# Changing a minibinder against a TetR family regulator

The starting design was a 70-residue minibinder, modelled with its first strand paired alongside a strand of the target, a TetR family transcriptional regulator from Pseudomonadota.

Target sequence: MLFSDRYSTQLTSRVKRCLVIIMERDLKSRGGRPWSFDREKAVETAMRLFWRHGYEGVSIGDLTKEIGIAPPSIYAAFGSKAGLYKEALDRYEEKFGSLDVEPMKTGASLAEAVRALLEGAARAVTDPDRERGCMISSGMTECHFDHAALAREATSRRDAMREQIAEALAPFASKTDARRLARYLSAVMQGISIQARDRATRAELQEIIEETVAGLKARGFEEWSRTGVSTSRSSPPPHKRGGPKQP

Starting binder: MNMEKLEELADEVEREAIEKYKVKEDQDVDFDIFLIFIGNGLNVHVTLRTDDGEYEFEKDGLDAKDYLKD

Predicted complex (target, then binder):
């Protein structure tokens, strides 16, 4: 329940202030009174707005309009816009997953595992039932310093995704090589997410995947088995005639 | 509740919003300032409307105790 007092003041001929003072007890300490609105639907609505437009691209006004509640209700339920954003990220990961590395674990070769990872990512970011792109891979990459804590949260989630990729690569590569390749593949996935937001089609994203896989094959990584721990093989030299062709 | 301190806070957040959005002295501006007390915290939400459009400014994590005394 909210108490409010309202004060309107004409400060100058050009400046008017409406000051609204709202008192809200902590809802957790109130014994769990029901919300006057569907809290879970509100989080899902916010998730879709933030996913489409980014954190700074969504105002409290946008949220109140789309959810159908007033600003005090957002603050009472979620604490802040940042609080709602964190719940939206959690909802996103719960409902859609941030990363699925399970298909990588069944690949017989490094190239097969990488293809499975990247094709799964491209499917996810172009799914017609979703907003375009990944909320984690390309979210909060640029923000005002007042939102540095949220940016660190997003970075932490991206770091966790990269670690999952590195772990899935362990059967194919040394720890050092797996870490390096995971960083590279994370960059590819982040680029796929951005291009999906730019309306790239599934087929256009597949072109990125084919270039990535072709690069691995050209460097001889295709032949690594699940027991292989070899360091890098010779890359084709950079040159004007394109790289060597190989299976 | 300390209304003098709340009015000082309103003055401060208005100055911050004006500076952030570069509002000029010859512009009309309406401020809607929500001072929201939740538990021991105080969150500030500002909507400002000028000739150029509508903007939002937020200030979170203030200690409510500084504004409720007396």
């Amino acid at each position: 329940m909210l108490f409010s007092d309202r004060y309107s003041t004409q400060l100058t001929s050009r400046v008017k202030r409406c000051l609204v003072i709202i008192m809200e007890r902590d809802l957790k300490s109130r014994g769990g009174r029901p919300w006057s609105f569907d809290r879970e639907k509100a989080v899902e609505t916010a998730m879709r707005l933030f996913w489409r437009h980014g954190y700074e691209g969504v105002s409290i006004g946008d949220l109140t309009k789309e959810i159908g509640i007033a600003p005090p209700s957002i603050y009472a339920a979620f604490g802040s816009k940042a609080g709602l954003y964190k719940e939206a990220l959690d909802r996103y990961e719960e409902k859609f997953g941030s990363l699925d590395v399970e298909p990588m674990k069944t690949g017989a070769s490094l190239a097969e595992a990488v293809r499975a990872l990247l094709e799964g990512a491209a499917r996810a970011v172009t799914d017609p039932d979703r907003e375009r792109g990944c909320m984690i891979s390309s979210g909060m990459t640029e923000c005002h310093f007042d939102h540095a804590a949220l940016a660190r949260e997003a970075t932490s989630r991206r770091d966790a995704m990269r670690e999952q990729i590195a772990e899935a690569l362990a059967p194919f590569a040394s720890k050092t090589d797996a870490r390096r390749l995971a960083r590279y593949l994370s960059a590819v996935m982040q680029g796929i997410s951005i291009q999906a937001r730019d309306r790239a089609t599934r087929a256009e994203l597949q072109e990125i995947i084919e270039e990535t896989v072709a690069g691995l094959k050209a460097r001889g990584f295709e032949e690594w088995s699940r027991t292989g721990v070899s360091t890098s093989r010779s890359s084709p030299p950079p040159h004007k005639r394109g790289g060597p062709k190989q299976p | 509740m300390n209304m003098e301190k709340l009015e000082e806070l309103a003055d401060e957040v208005e100055r911050e919003a004006i500076e952030k959005y570069k509002v000029k002295e010859d512009q009309d501006v309406d401020f809607d300032i929500f001072l929201i007390f939740i538990g021991n915290g105080l969150n500030v939400h500002v909507t400002l409307r000028t000739d150029d459009g509508e903007y939002e400014f937020e200030k979170d994590g203030l200690d409510a105790k500084d504004y409720l005394k007396d």

Binder residues 29, 31, 33, 35 and 37 made backbone hydrogen bonds along the target from Arg14 to Glu24. The binder's first helix covered target Arg17 and Ile21, while its other strands reached target Ile60, Tyr75 and Gly79. All structures and binding effects here were computed predictions, not measurements.

## Candidate 1

The changes were p.Met3Val, p.Glu25Thr and p.Asp30Met. Binder Met3 had rested on target Tyr7 and Ile21; the other two had grazed target Arg14 and Lys16, respectively. With these applied, predicted binding stayed about the same.

Binder Met30 lay along target Lys16 to Cys18 and Thr25 reached target Leu11 and Thr12, but Val3 found no stable partner. Gains and losses may have cancelled, and the starting design stayed.

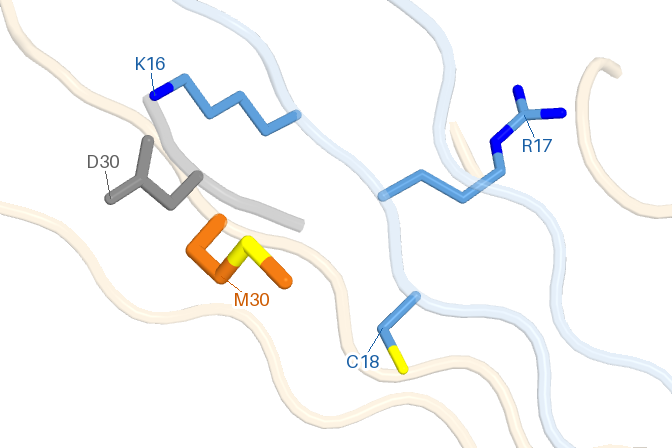
The p.Asp30Met change (old side chain gray, new orange) beside target Lys16, Arg17 and Cys18 (blue). These views use one predicted model apiece and draw its polar contacts as dashes; the text counts only contacts that most of the models share.

## Candidate 2

Consider p.Phe34Leu and p.Leu35Arg, replacing residues that touched target Val20 and Leu19, respectively. The pair hurt predicted binding and was dropped.

No reliable pose emerged, so the new contacts were unknown. A charge beside hydrophobic target Leu19 was one plausible cost.

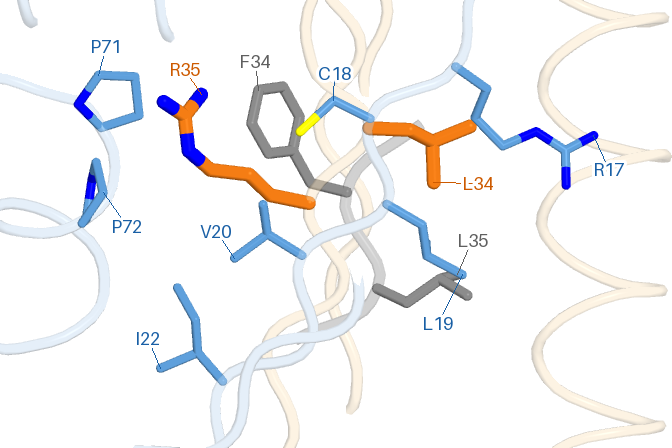
The p.Phe34Leu and p.Leu35Arg changes, with target residues including Leu19 and Val20.

## Candidate 3

This candidate combined p.Glu7Phe, p.Asp30Glu and p.Leu35Phe. Binder Glu7 and Asp30 had skimmed target Arg17 and Lys16, while Leu35 sat on target Leu19. Introduced into the starting design, they produced no net change in predicted binding and were not kept.

Both new phenylalanines met target Leu19, and Phe35 also reached target Ile21. Binder Ile33 lost target Arg17, perhaps offsetting that packing.

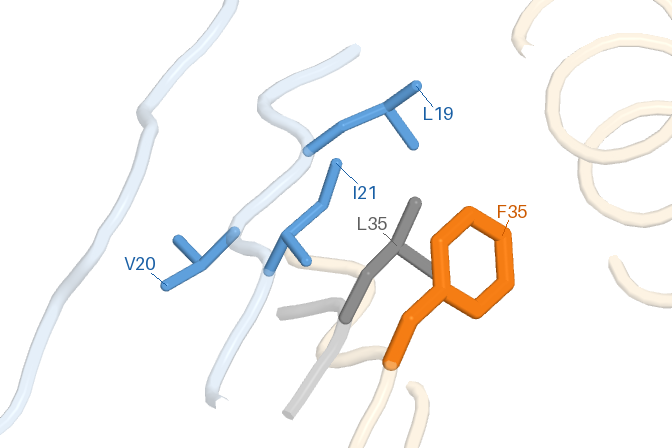
The p.Leu35Phe change, with target Leu19, Val20 and Ile21.

## Candidate 4

Next came p.Phe34Tyr and p.His45Asn. Binder Phe34 had touched only target Val20; His45 had contacted target Ile60 and hydrogen-bonded to target Tyr75. The predicted verdict was a large improvement, making this the best design so far.

Binder Tyr34 spanned target Val20, Pro71, Pro72 and Tyr75, while Asn45 hydrogen-bonded to the backbone of target Gly79. Salt bridges to target Lys81 and Asp146 appeared elsewhere. Aromatic rings pack well against proline, which may have helped, although neither change was tested alone.

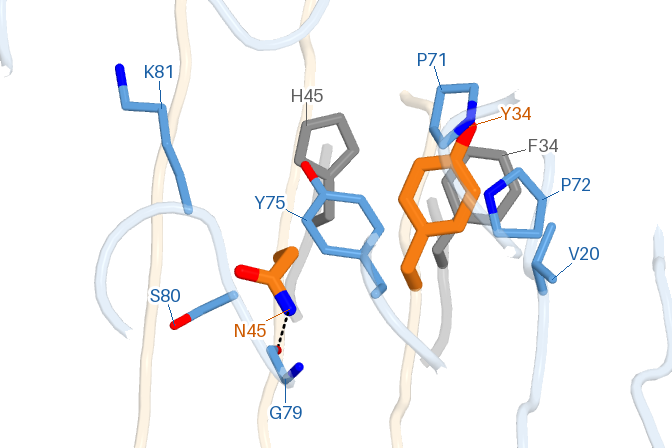
The p.Phe34Tyr and p.His45Asn changes, with target residues including Pro71, Pro72, Tyr75 and Gly79.

## Candidate 5

The changes were p.Phe31Leu, p.Ile33Ala and p.Glu56Leu. On the target, the old phenylalanine had touched Val15, the isoleucine Arg17 and Leu19, and the glutamate Ser59, Ile60 and Lys81. Relative to candidate 4, predicted binding deteriorated, so none was kept.

The binder shifted. Positions 31 and 33 retained their backbone bonds, but Ala33 lost its packing and Leu56 could not form the salt bridge to target Lys81. Strand pairing apparently could not make up for side-chain losses.

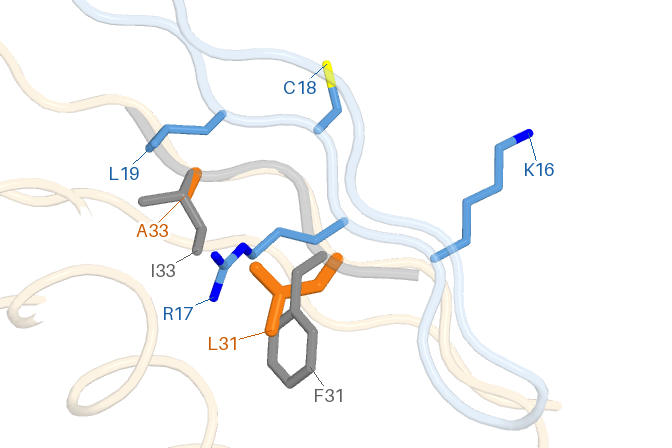
The p.Phe31Leu and p.Ile33Ala changes beside target Lys16 to Leu19, with the old binder overlaid on the new pose.

## Candidate 6

Here p.Glu7Asp accompanied p.Leu35Phe, at positions that had brushed target Arg17 and rested on target Leu19, respectively. When both were applied, modelled binding weakened, and candidate 4 stood.

Binder Asp7 gained a salt bridge to target Arg17, while Phe35 packed only against target Leu19. Lost packing elsewhere, against target Lys16 and Arg17, may have outweighed the bridge.

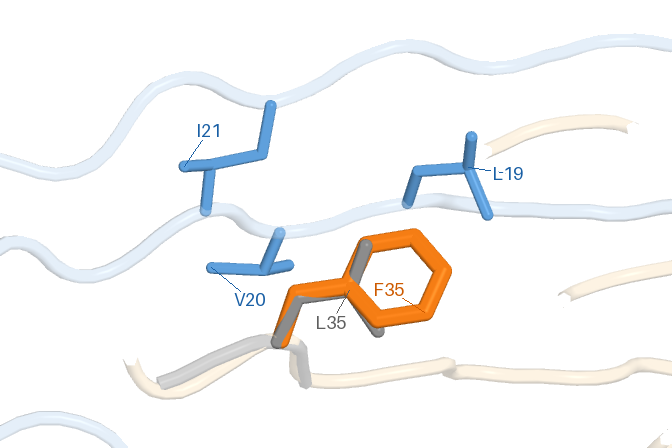
The p.Leu35Phe change beside target Leu19 to Ile21.

## Candidate 7

Take p.Asp11Arg, p.Phe31Leu and p.Asp32Arg. Binder Asp11 had formed a salt bridge with target Arg17, Phe31 had covered target Val15, and Asp32 had hardly reached target Cys18. The set hurt predicted binding and was discarded.

Binder Leu31 still met target Val15, but Arg11 lost the bridge and Arg32 sat near target Arg6. Positive charges probably suited this arginine-bearing surface poorly.

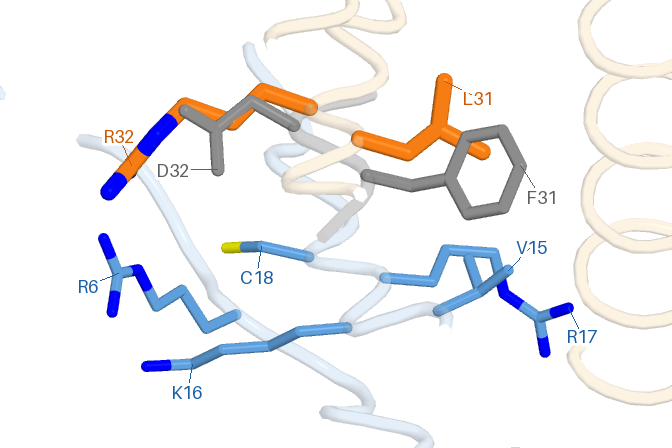
The p.Phe31Leu and p.Asp32Arg changes, with target residues including Arg6, Val15 and Arg17.

## Candidate 8

This candidate paired p.Met1Phe with p.Gly39Glu. Binder Met1 had touched target Ile21, and Gly39 had shared a backbone hydrogen bond with target Glu24. Introduced into the best design so far, they produced a predicted loss and were dropped.

Binder Phe1 covered target Ile21 and Met23, but Glu39 lost the bond and only grazed target Arg30. The loop may have depended on glycine's flexibility.

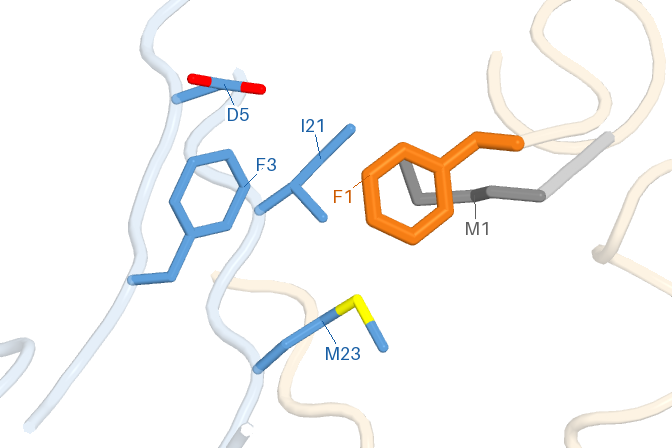
The p.Met1Phe change, with target Phe3, Asp5, Ile21 and Met23.

## Candidate 9

Next were p.Asp32Glu, p.Leu35Phe and p.Ile36Val. On the target, the aspartate had skimmed Cys18, the leucine had met Leu19, and the isoleucine Ile22 and Tyr75. The computed verdict was an improvement, and all three were carried forward.

Binder Glu32 formed a salt bridge with target Arg6, Phe35 added target Ile21, and Val36 kept its predecessor's partners. Since Phe35 had also appeared in neutral and weaker candidates, glutamate's longer reach was an attractive, though unproven, explanation.

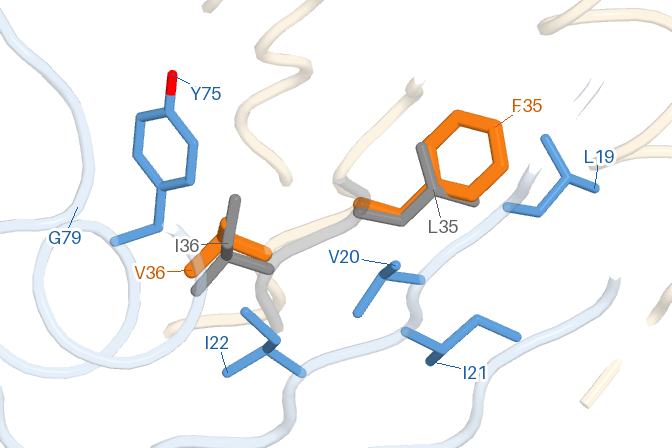
The p.Leu35Phe and p.Ile36Val changes, with target residues including Leu19, Ile21, Ile22 and Tyr75.

## Candidate 10

The helix changes p.Ala10Ile and p.Glu14Tyr replaced two partners of target Arg17, one packing against it and one forming a salt bridge. Relative to candidate 9, predicted binding deteriorated, and neither was kept.

The pose moved, with binder Ile10 meeting target Tyr7 and Val20, and Tyr14 lying against target Leu11 and Val15. Binder Asp11 also lost its bridge to target Arg17. Added bulk may have displaced the helix.

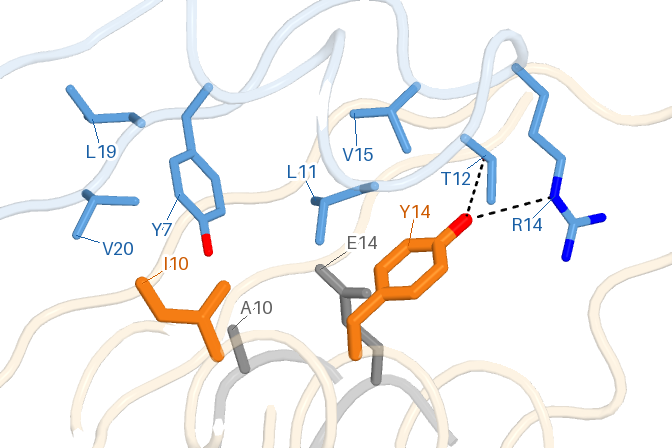
The p.Glu14Tyr and p.Ala10Ile changes, with target residues including Tyr7, Leu11, Val15 and Val20.

## Candidate 11

The changes were p.Leu6Lys, p.Asp11Asn and p.Asn43Glu. On the target, the old residues had respectively covered Ile21, paired with Arg17's charge, and brushed Gly79 and Ser80. With these applied, binding was expected to weaken, so candidate 9 stood.

Binder Lys6 brought a charge to hydrophobic target Ile21, and Asn11 reduced a salt bridge to a hydrogen bond. Either could have been costly; binder Glu43 remained peripheral.

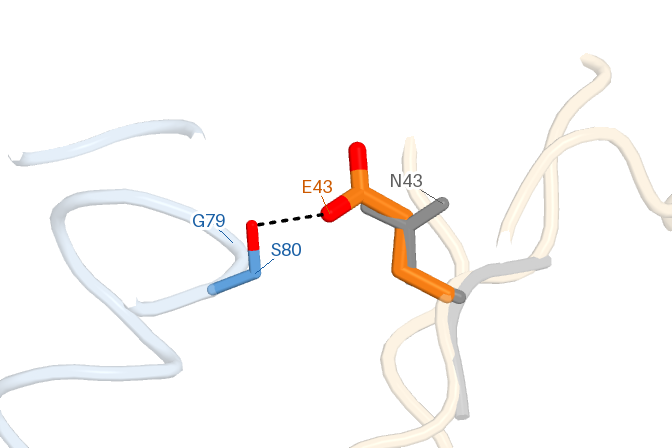
The p.Asn43Glu change, with target Gly79 and Ser80.

## Candidate 12

Now consider p.Tyr34Gln and p.Phe37Tyr. Binder Tyr34 had spanned target Val20, Pro71, Pro72 and Tyr75, while Phe37 covered target Ile21 and Met23. The pair hurt predicted binding greatly and was rejected.

Binder Tyr37 preserved its position's contacts, whereas Gln34 lost both prolines. That pointed to the missing ring, though a penalty from the new hydroxyl at 37 remained possible.

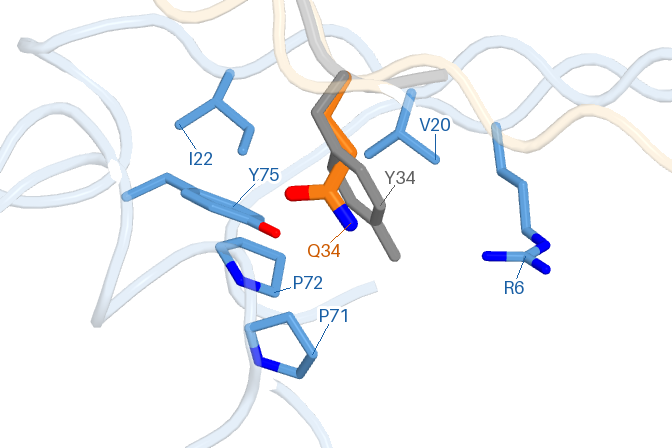
The p.Tyr34Gln change, with target residues including Val20, Pro71, Pro72 and Tyr75.

## Candidate 13

This candidate combined p.Ile38Arg, p.Thr47Ile and p.Asp60Leu. Binder Ile38 had touched target Leu27; the others had no consistent partner. Introduced into the best design so far, they produced a predicted gain and were retained.

Binder Arg38 formed a salt bridge with target Glu24 and a hydrogen bond to the backbone of target Phe78. Binder Ile47 met target Ile60 and Pro71, and Leu60 met target Ser80. Charge pairing and broader packing could both have contributed.

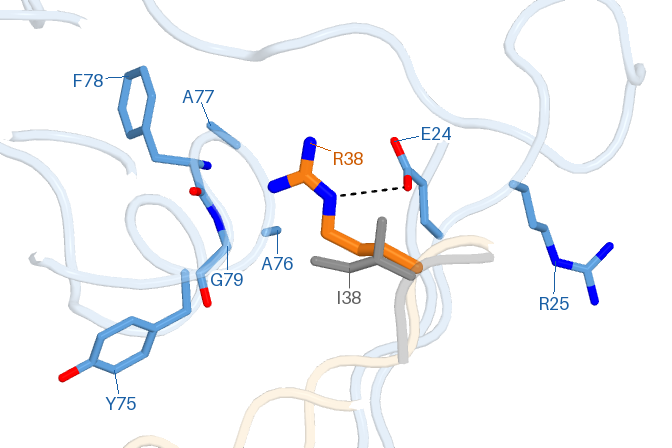
The p.Ile38Arg change, with target residues including Glu24, Phe78 and Gly79.

## Candidate 14

Next came p.Asp30His, p.Phe57His and p.Leu60Glu. On the target, the old residues had respectively touched Lys16, grazed Asp146 and rested on Ser80. The prediction was a probable wash, and candidate 13 stayed.

Both histidines kept those contacts, while binder Glu60 hydrogen-bonded to target Ser80. These polar partners seemed to tolerate varied chemistry.

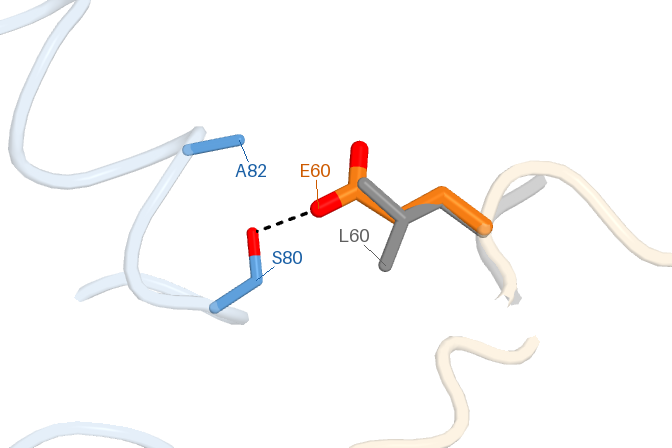
The p.Leu60Glu change, with target Ser80 and Ala82.

## Candidate 15

The changes were p.Phe35Ile and p.Glu58Lys. Binder Phe35 had covered target Leu19 and Ile21; Glu58 had hydrogen-bonded to target Tyr55 and the backbone of target Lys81. Relative to candidate 13, predicted binding deteriorated sharply, and both were dropped.

Binder Ile35 no longer reached target Ile21, and Lys58 traded the glutamate's bonds for one to target His147. Reduced packing, charge reversal or both could have been responsible.

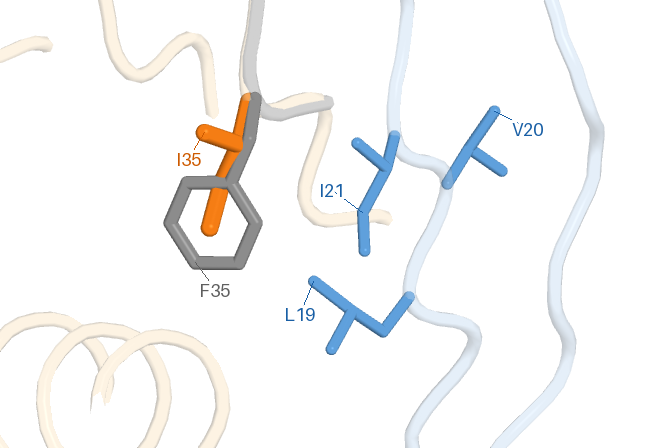
The p.Phe35Ile change, with target Leu19, Val20 and Ile21.

## What this target wants

Candidate 13 was the best overall, predicted to bind far better than the start. It carried p.Asp32Glu, p.Phe34Tyr, p.Leu35Phe, p.Ile36Val, p.Ile38Arg, p.His45Asn, p.Thr47Ile and p.Asp60Leu.

Final binder: MNMEKLEELADEVEREAIEKYKVKEDQDVDFEIYFVFRGNGLNVNVILRTDDGEYEFEKLGLDAKDYLKD

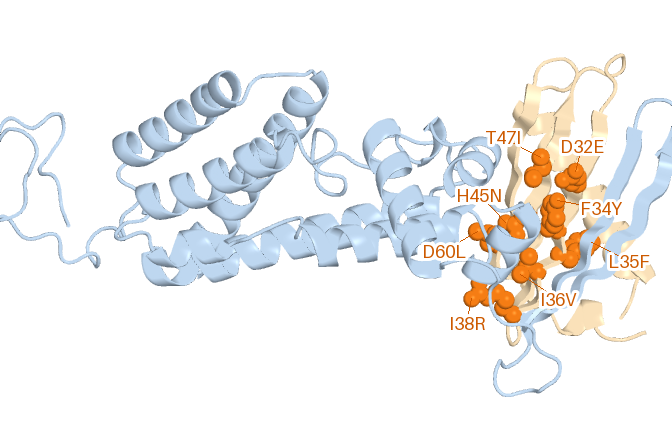
The final complex, with the target pale blue, the binder pale orange and changed side chains as orange spheres.

The predictions favored a paired binder strand with substantial hydrophobic side chains at 31, 33, 35 and 37, and tyrosine at 34 reaching toward target Pro72 and Tyr75. Around it, they favored complementary charges: acids at 11 and 14 for target Arg17, glutamate at 32 for target Arg6, and arginine at 38 for target Glu24. Binder Asn45, Ile47, Glu56 and Glu58 extended the interface, while positions 30 and 60 appeared tolerant.

Because changes always came in groups, these individual preferences remained inferences. With that caution, the predictions argued against charges at binder positions 6 and 35, positive residues at 11, 32 and 58, bulk at 10 and 14, trimming 33, removing the ring at 34, and replacing Gly39.